A tryptophan sat at the edge of the site, in a loop just past an exposed β-strand, with a helix running nearby. It belonged to our target, a Roadblock/LAMTOR2 domain-containing protein from Bdelloidea.

The target sequence: MTLPQLFAHIDGIEAVLVLDKDGTPILKLPTAEIVDQLDLQTIIPSAQTLQDQSQRTNLKKLKTIVTYWSARQIITYNVPPLVFIIAADTTVNTGALLNLYTDFQTIATENFTNKS

The starting 80-residue minibinder: MKERVLQVTLRLGKERVRVRIYYIENPEVTERDLELFARAVLRVFLPFLRPGGNPEGKIKSLKITEDDGVLYVPIELLPP

Folding the sequences together gives this model.
């Protein structure tokens, strides 16, 4: 499964954002304009801070963070060396979104590790 | 290896942010580790509830309860 196919696979996904190991956005779907309109720039530092905090404690193996807001849910997937972020409306089943973790592992291995 | 869930809820009046953290449990995780992480969640998400980033009043010791395998940390904030 490719990242653009997520939108057809799960109805209600609004945006997908991929960050590199430095927290720099390397992919914004469906477009940069749509992703930027969701005001996700403040969520990016939050994901890095919580990742750093987990490494400073015995929680070390942080997988996924789901944040429920009034209008949407934001899911951050720690798939080192990448971070995947999904914005989805509140009606989407969170369990279906959580199941994407293994797909993101495959995508990271095939698309970003192989480019080196 | 078992997946565990920590849920931290930040509440300010009628506004709230609910954060569910999925992590891999290991025997070394202590209650203190969970408290420190929950405080990090508070520090990270407070500005979204209260622009300006100042918690008013005292945030007491965090209480961690468990229900049906999920760890809960409710945090109540005073209105500005």
């Amino acid at each position: 499964m490719t990242l653009p196919q997520l939108f057809a696979h799960i109805d209600g996904i609004e945006a997908v954002l991929v960050l590199d190991k430095d927290g720099t956005p390397i992919l914004k779907l469906p477009t940069a304009e749509i992703v930027d309109q969701l005001d996700l720039q403040t969520i990016i530092p939050s994901a890095q801070t919580l990742q750093d905090q987990s490494q400073r404690t015995n929680l070390k193996k942080l997988k996924t963070i789901v944040t429920y807001w009034s209008a949407r849910q934001i899911i951050t997937y720690n798939v080192p060396p990448l971070v995947f972020i999904i914005a989805a409306d509140t009606t989407v089943n969170t369990g279906a979104l959580l199941n994407l973790y293994t797909d993101f592992q495959t995508i990271a291995t095939e698309n970003f590790t192989n480019k080196s | 290896m078992k997946e565990r869930v920590l849920q931290v809820t930040l509440r300010l009046g009628k506004e709230r942010v609910r954060v569910r953290i999925y992590y891999i449990e290991n025997p070394e995780v202590t209650e203190r580790d969970l408290e420190l992480f929950a405080r990090a969640v508070l520090r990270v998400f407070l500005p979204f509830l209260r622009p300006g980033g100042n918690p008013e009043g005292k945030i007491k010791s965090l209480k961690i309860t468990e229900d049906d395998g999920v760890l809960y940390v409710p945090i109540e904030l005073l209105p500005p």

All structures and changes in binding were predicted by computer, with nothing measured at the bench.

That tryptophan was W69. The binder's second strand paired with the target strand from K63 to Y68, while its first helix lay against the target helix bearing L50 and the loop bearing N58 and L59. A script chose the replacements, and each design was compared with the best so far, which we will call the parent sequence.

## Design 1: Y22F and V41I

We began with Y22F and V41I. Binder Y22 paired its backbone with the target strand and rested its ring on T64, V66 and L98, while V41 lay against target L50.

The design ranked worse. Phenylalanine kept the tyrosine's contacts, but isoleucine only grazed L50. The larger branched side chain may have fitted poorly, though the two replacements were not separated.

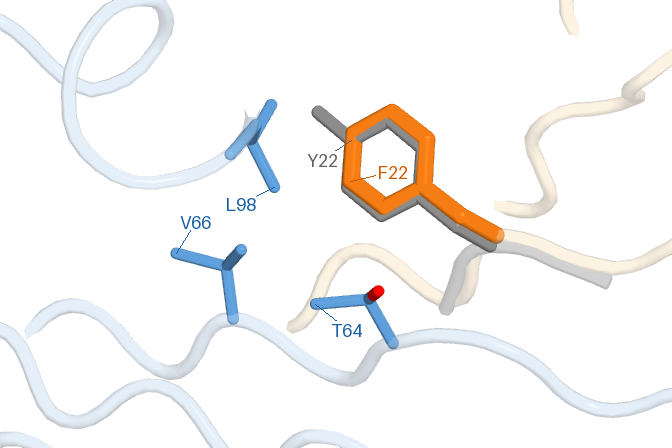
Y22F beside target T64, V66 and L98, with the old side chain gray, the new one orange and target residues blue. These views use one predicted model apiece and draw its polar contacts as dashes; a bond that most other predictions lack is treated as absent in the text.

## Design 2: V19Y and A40L

Next came V19Y and A40L. Binder V19 only brushed target I65, V66 and T67, and A40 sat against target Q53.

This pair ranked far worse. The tyrosine met T67 and the leucine reached L50 as well as Q53, but binder I24 lost its backbone bond to target K61. The added bulk may have pried the partners apart.

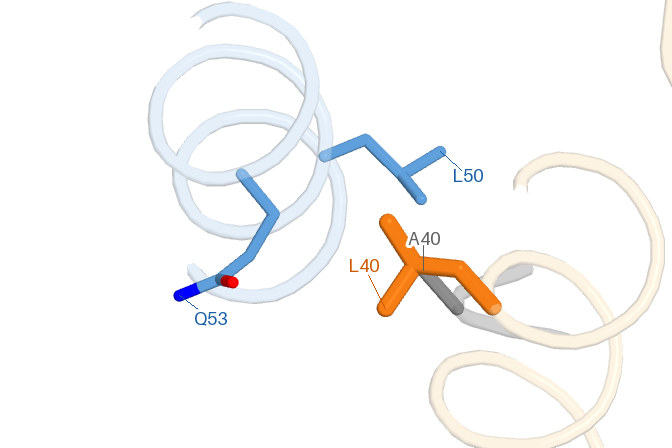
A40L with target L50 and Q53.

## Design 3: L34F and F48Y

L34F and F48Y both lay in the binder's helix, where L34 touched target L59 and F48 touched target T42 and W69.

The ranking stayed about level. Both new rings kept those contacts, and the tyrosine added hydrogen bonds to S46 and the T42 backbone, while binder I24 left target K61 and K63. Gains and losses may have cancelled, and new hydrogen bonds often just replace bonds to water.

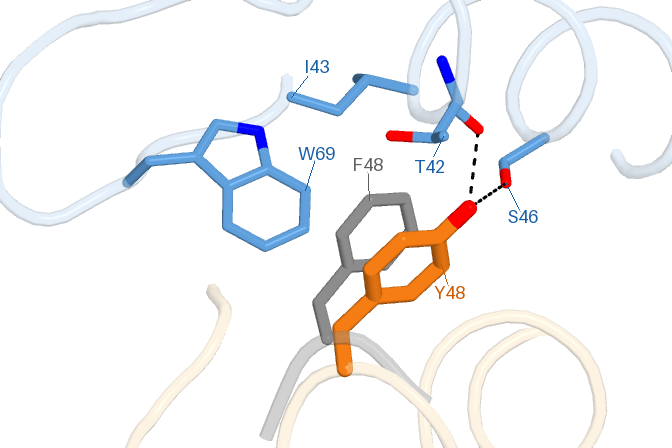
F48Y among target T42, I43, S46 and W69.

## Design 4: N26F, E28V, V41F and F45I

Here we had N26F, E28V, V41F and F45I. The binder's loop residues N26 and E28 hydrogen-bonded to target N58, V41 touched L50, and F45 touched T67 and W69.

The design ranked far worse, and no reliable arrangement of the complex emerged. Making the loop greasy while reshaping the helix face was plausibly too much, but no single replacement could be blamed.

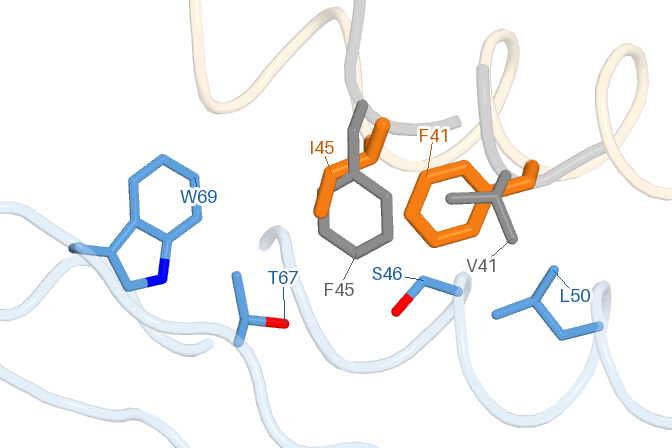
F45I and V41F with target S46, L50, T67 and W69.

## Design 5: D33V and L34M

D33V and L34M altered neighbors in the binder's helix. D33 lay against target T57 and hydrogen-bonded to N58, and L34 rested on L59.

Together they ranked worse. Valine kept only T57, methionine hardly reached L59, and binder E28 and V29 lost N58. Since valine's side chain cannot hydrogen-bond, the polar network around N58 may have loosened.

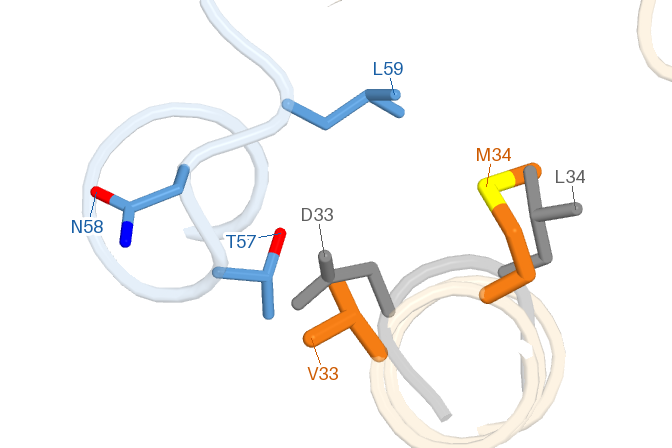
D33V and L34M facing target T57, N58 and L59.

## Design 6: V17L and V29L

V17L and V29L each added a carbon. On the binder's strand, V17 touched target W69; in its loop, V29 touched target N58 and L59.

The result ranked better and became the parent sequence. L17 reached T67 as well as W69, L29 kept both partners, and binder F45 traded T67 for S46. Leucine probably filled one or both hydrophobic spots more snugly.

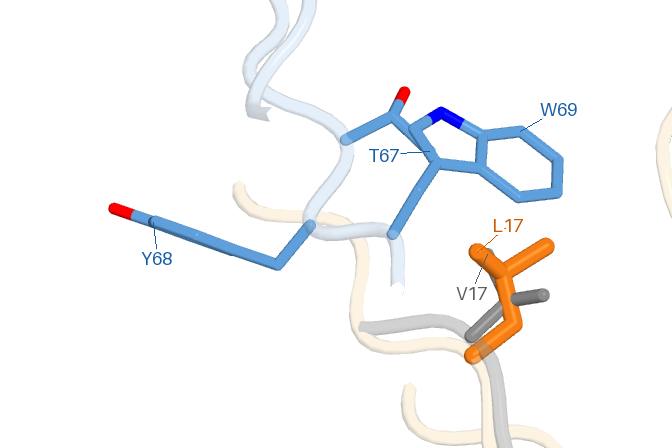
V17L near target T67, Y68 and W69.

## Design 7: Y22D and F48P

Y22D and F48P removed two of the binder's rings: Y22 from target T64, V66 and L98, and F48 from target T42 and W69.

This design ranked worse. Aspartate retained only the backbone pairing, and proline only T42. Either loss could have mattered, and proline, lacking an amide hydrogen, may also have disturbed the helix.

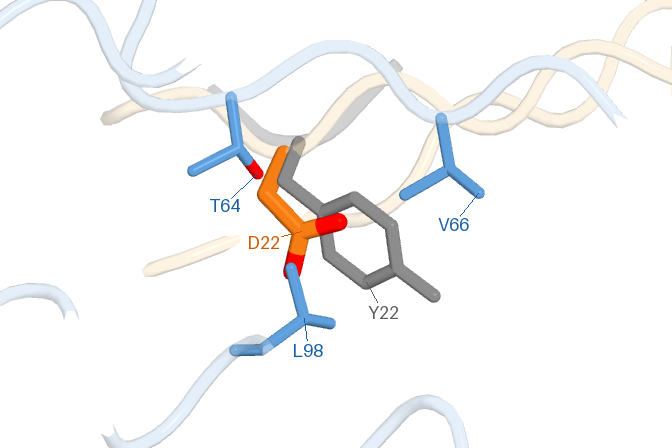
Y22D with target T64, V66 and L98.

## Design 8: L17K and E28D

We then tried L17K and E28D. Binder L17 lay on target T67 and W69, while E28 leaned on target N58 and bonded to it through the backbone.

The parent sequence stayed ahead, as this one ranked worse. Lysine touched only W69, and the shorter aspartate kept the bond but lost the packing. A charge beside the tryptophan, or less cover for N58, could explain the drop.

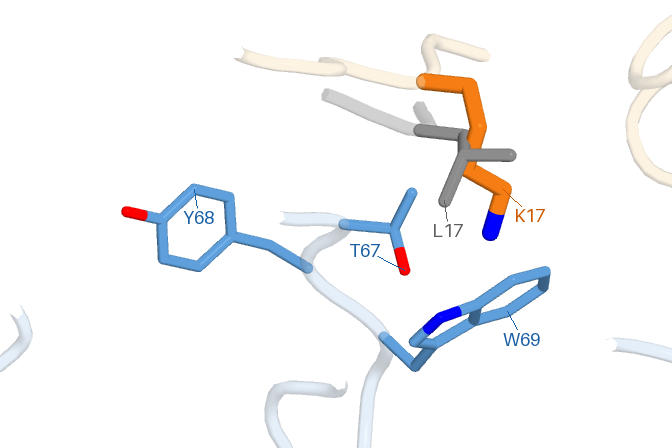
L17K alongside target T67, Y68 and W69.

## Design 9: L17W and V19F

L17W and V19F put rings on the binder's strand, where L17 touched target T67 and W69, and V19 skimmed I65 through T67.

They ranked worse. F19 met T67, but W17 found no lasting partner, and binder L49 replaced F48 against W69. The rings may have crowded this corner.

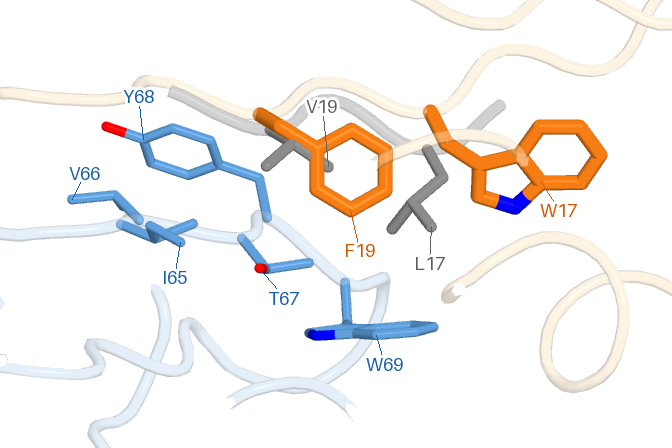
V19F and L17W opposite target I65, V66, T67, Y68 and W69.

## Design 10: L17M, R20E, I21L and L34E

This design combined L17M, R20E, I21L and L34E. Binder L17 touched target T67 and W69, R20 paired with V66 and lay on Y68, I21 touched I65, and L34 grazed L59.

It ranked worse than the parent sequence. E20 gained a hydrogen bond to Y68 and L21 added L62, but M17 lost T67, E34 left the target, and binder F37 lost L50. A charge near hydrophobic L59 was one plausible cost among several.

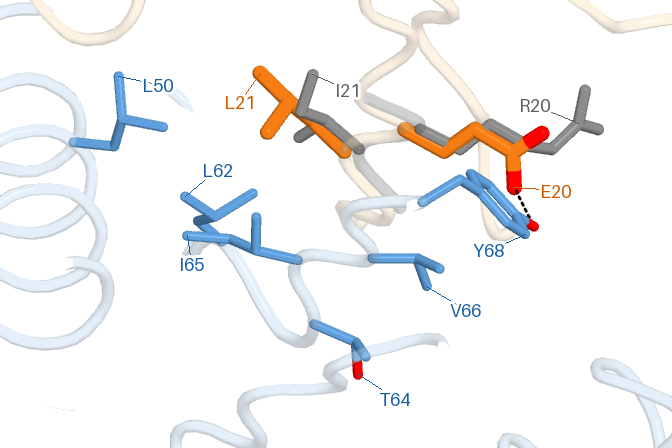
R20E and I21L with target L50, L62, T64, I65, V66 and Y68.

## Design 11: L17A and F45L

L17A and F45L trimmed two binder residues that shared target W69. L17 also touched T67, and F45 also touched S46 and L50.

The smaller pair ranked worse. Both still reached W69, but alanine lost T67, and L45 moved to T67 from the target helix. Together they probably left the space between that helix and the strand underfilled.

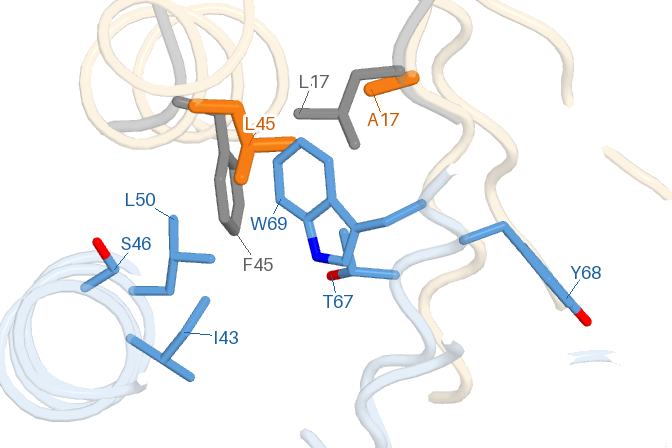
F45L and L17A amid target I43, S46, L50, T67, Y68 and W69.

## Design 12: L10F, V19I, P27D and L49Y

Next were L10F, V19I, P27D and L49Y. Of these binder positions, only V19 regularly met the target, lightly, along I65 to T67.

The combination ranked far worse. I19 settled on T67 and D27 grazed N58, while F10 and Y49 made no consistent contact. Binder E28 lost N58 altogether, so removing the rigid proline may have unsettled the loop, though contacts alone hardly explained so large a fall.

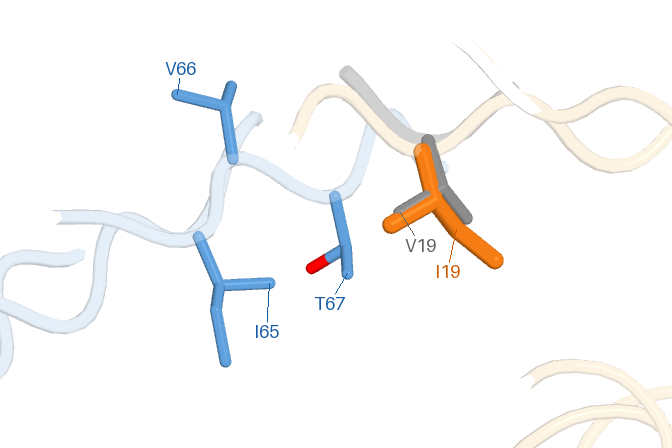
V19I across from target I65, V66 and T67.

## Design 13: L17R and I21P

L17R and I21P both fell on the binder's pairing strand. L17 had rested on target T67 and W69, and I21 on target I65.

This one ranked far worse, with no trustworthy binding geometry. Proline tends to distort a β-strand and may have broken the pairing, although the arginine could have contributed too.

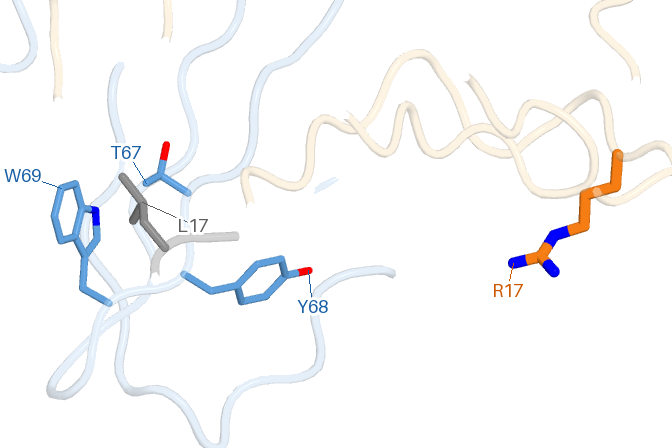
L17R, laid onto the earlier design's pose, with target T67, Y68 and W69.

## Design 14: K2R and Y22D

K2R accompanied a return of Y22D. Binder K2 had no regular target partner, while Y22 covered target T64, V66 and L98.

The design ranked about the same. R2 remained uninvolved, D22 kept only its backbone bonds, and binder E3, V19 and I21 picked up packing on target K63, T67 and L62. The tyrosine ring thus looked dispensable, making F48P the likelier problem in design 7.

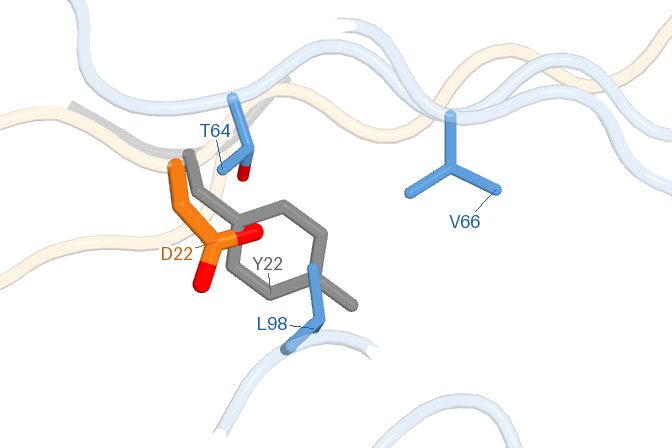
Y22D next to target T64, V66 and L98.

## Design 15: Y22D and K58A

Y22D now came with K58A. Y22 had the same target partners as before, and the binder's K58, a loop residue, had no consistent ones.

The pair ranked better, giving a new parent sequence. D22 again held target K63 and T64 by its backbone, and A58 made no lasting contact. The shifts elsewhere resembled design 14, including binder L17 leaving T67, so contacts did not explain the gain. K58A may have helped indirectly, through the binder's own fold or charge.

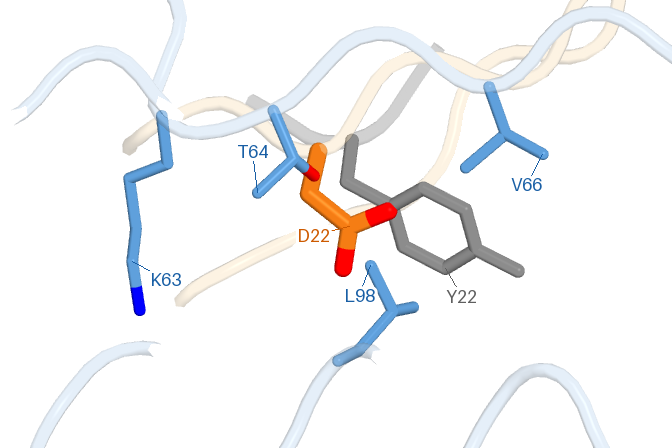
Y22D with target K63, T64, V66 and L98.

## Design 16: E3I and R20V

E3I and R20V removed two binder charges. E3 formed a salt bridge with target K63, and R20 both paired with and leaned on target V66.

The ranking was essentially unchanged. I3 only brushed K63, while V20 kept the backbone bond and touched Y68. The salt bridge apparently mattered little, unless valine, a good strand former, compensated.

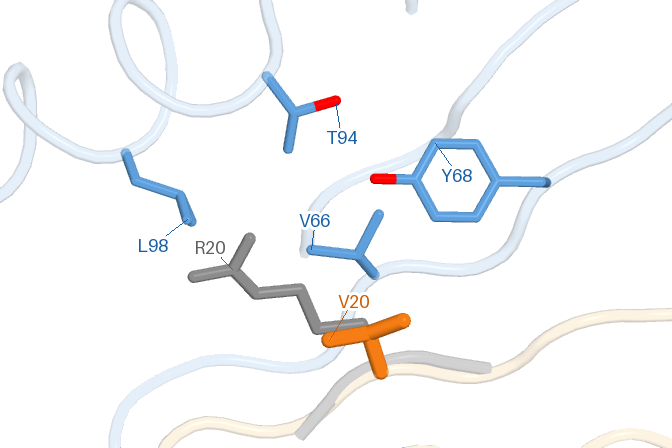
R20V near target V66, Y68, T94 and L98.

## Design 17: E35R, F37L, G57E and P80N

This design carried E35R, F37L, G57E and P80N. Only binder F37 consistently touched the target, nestling among L50, S54, L59 and L62.

It ranked better, and all four replacements were kept. L37 retained the same partners, while the other three stayed off the interface. Binder L34, L36 and F48 gained target L59, T57 and S46, respectively. The smaller leucine may have let the helix settle closer, but its effect was not isolated.

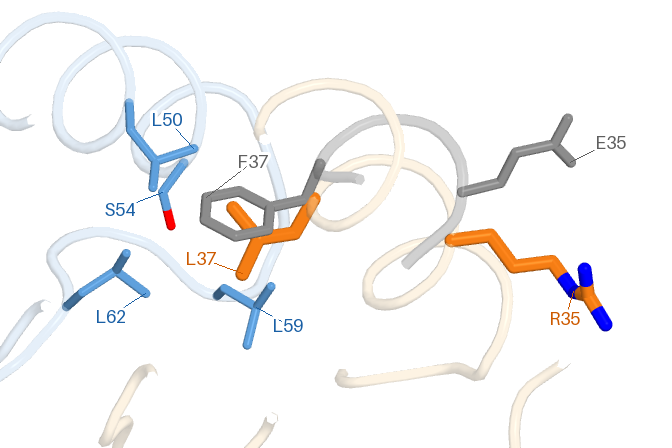
F37L and E35R, shown with target L50, S54, L59 and L62.

## What the target wanted

Design 17 was the best overall and ranked far better than the start, with a confidently predicted interface. It carried V17L, Y22D, V29L, E35R, F37L, G57E, K58A and P80N.

Its sequence: MKERVLQVTLRLGKERLRVRIDYIENPELTERDLRLLARAVLRVFLPFLRPGGNPEEAIKSLKITEDDGVLYVPIELLPN

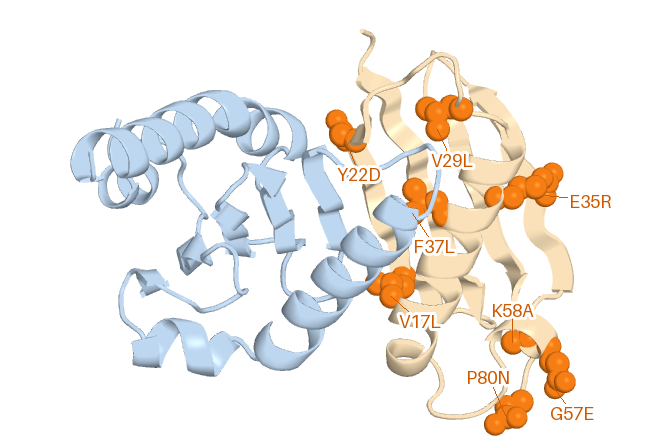
The whole final complex, with the target pale blue, the binder pale orange and side chains that differ from the start as orange spheres.

The predictions favored an unbroken binder strand, with positions 18, 20 and 22 pairing through their backbones with target Y68, V66, T64 and K63. The side chains at 20 and 22 looked flexible in identity, while the best designs kept a small valine at 19.

Around target W69, they favored leucine at binder position 17, phenylalanine at 45 and an aromatic ring at 48. Against target L50, L59 and L62, they favored moderate hydrophobic residues such as binder L29, L34, L37 and V41, with a small A40 facing Q53. Target N58 was best served by hydrogen bonds from binder N26, E28 and D33.

The things to avoid, each inferred from combined replacements, were prolines in the pairing strand or contact helix, extra bulk at 19, 40 or 41, a charged or much larger or smaller residue at 17, and greasy substitutes for the polar residues around target N58.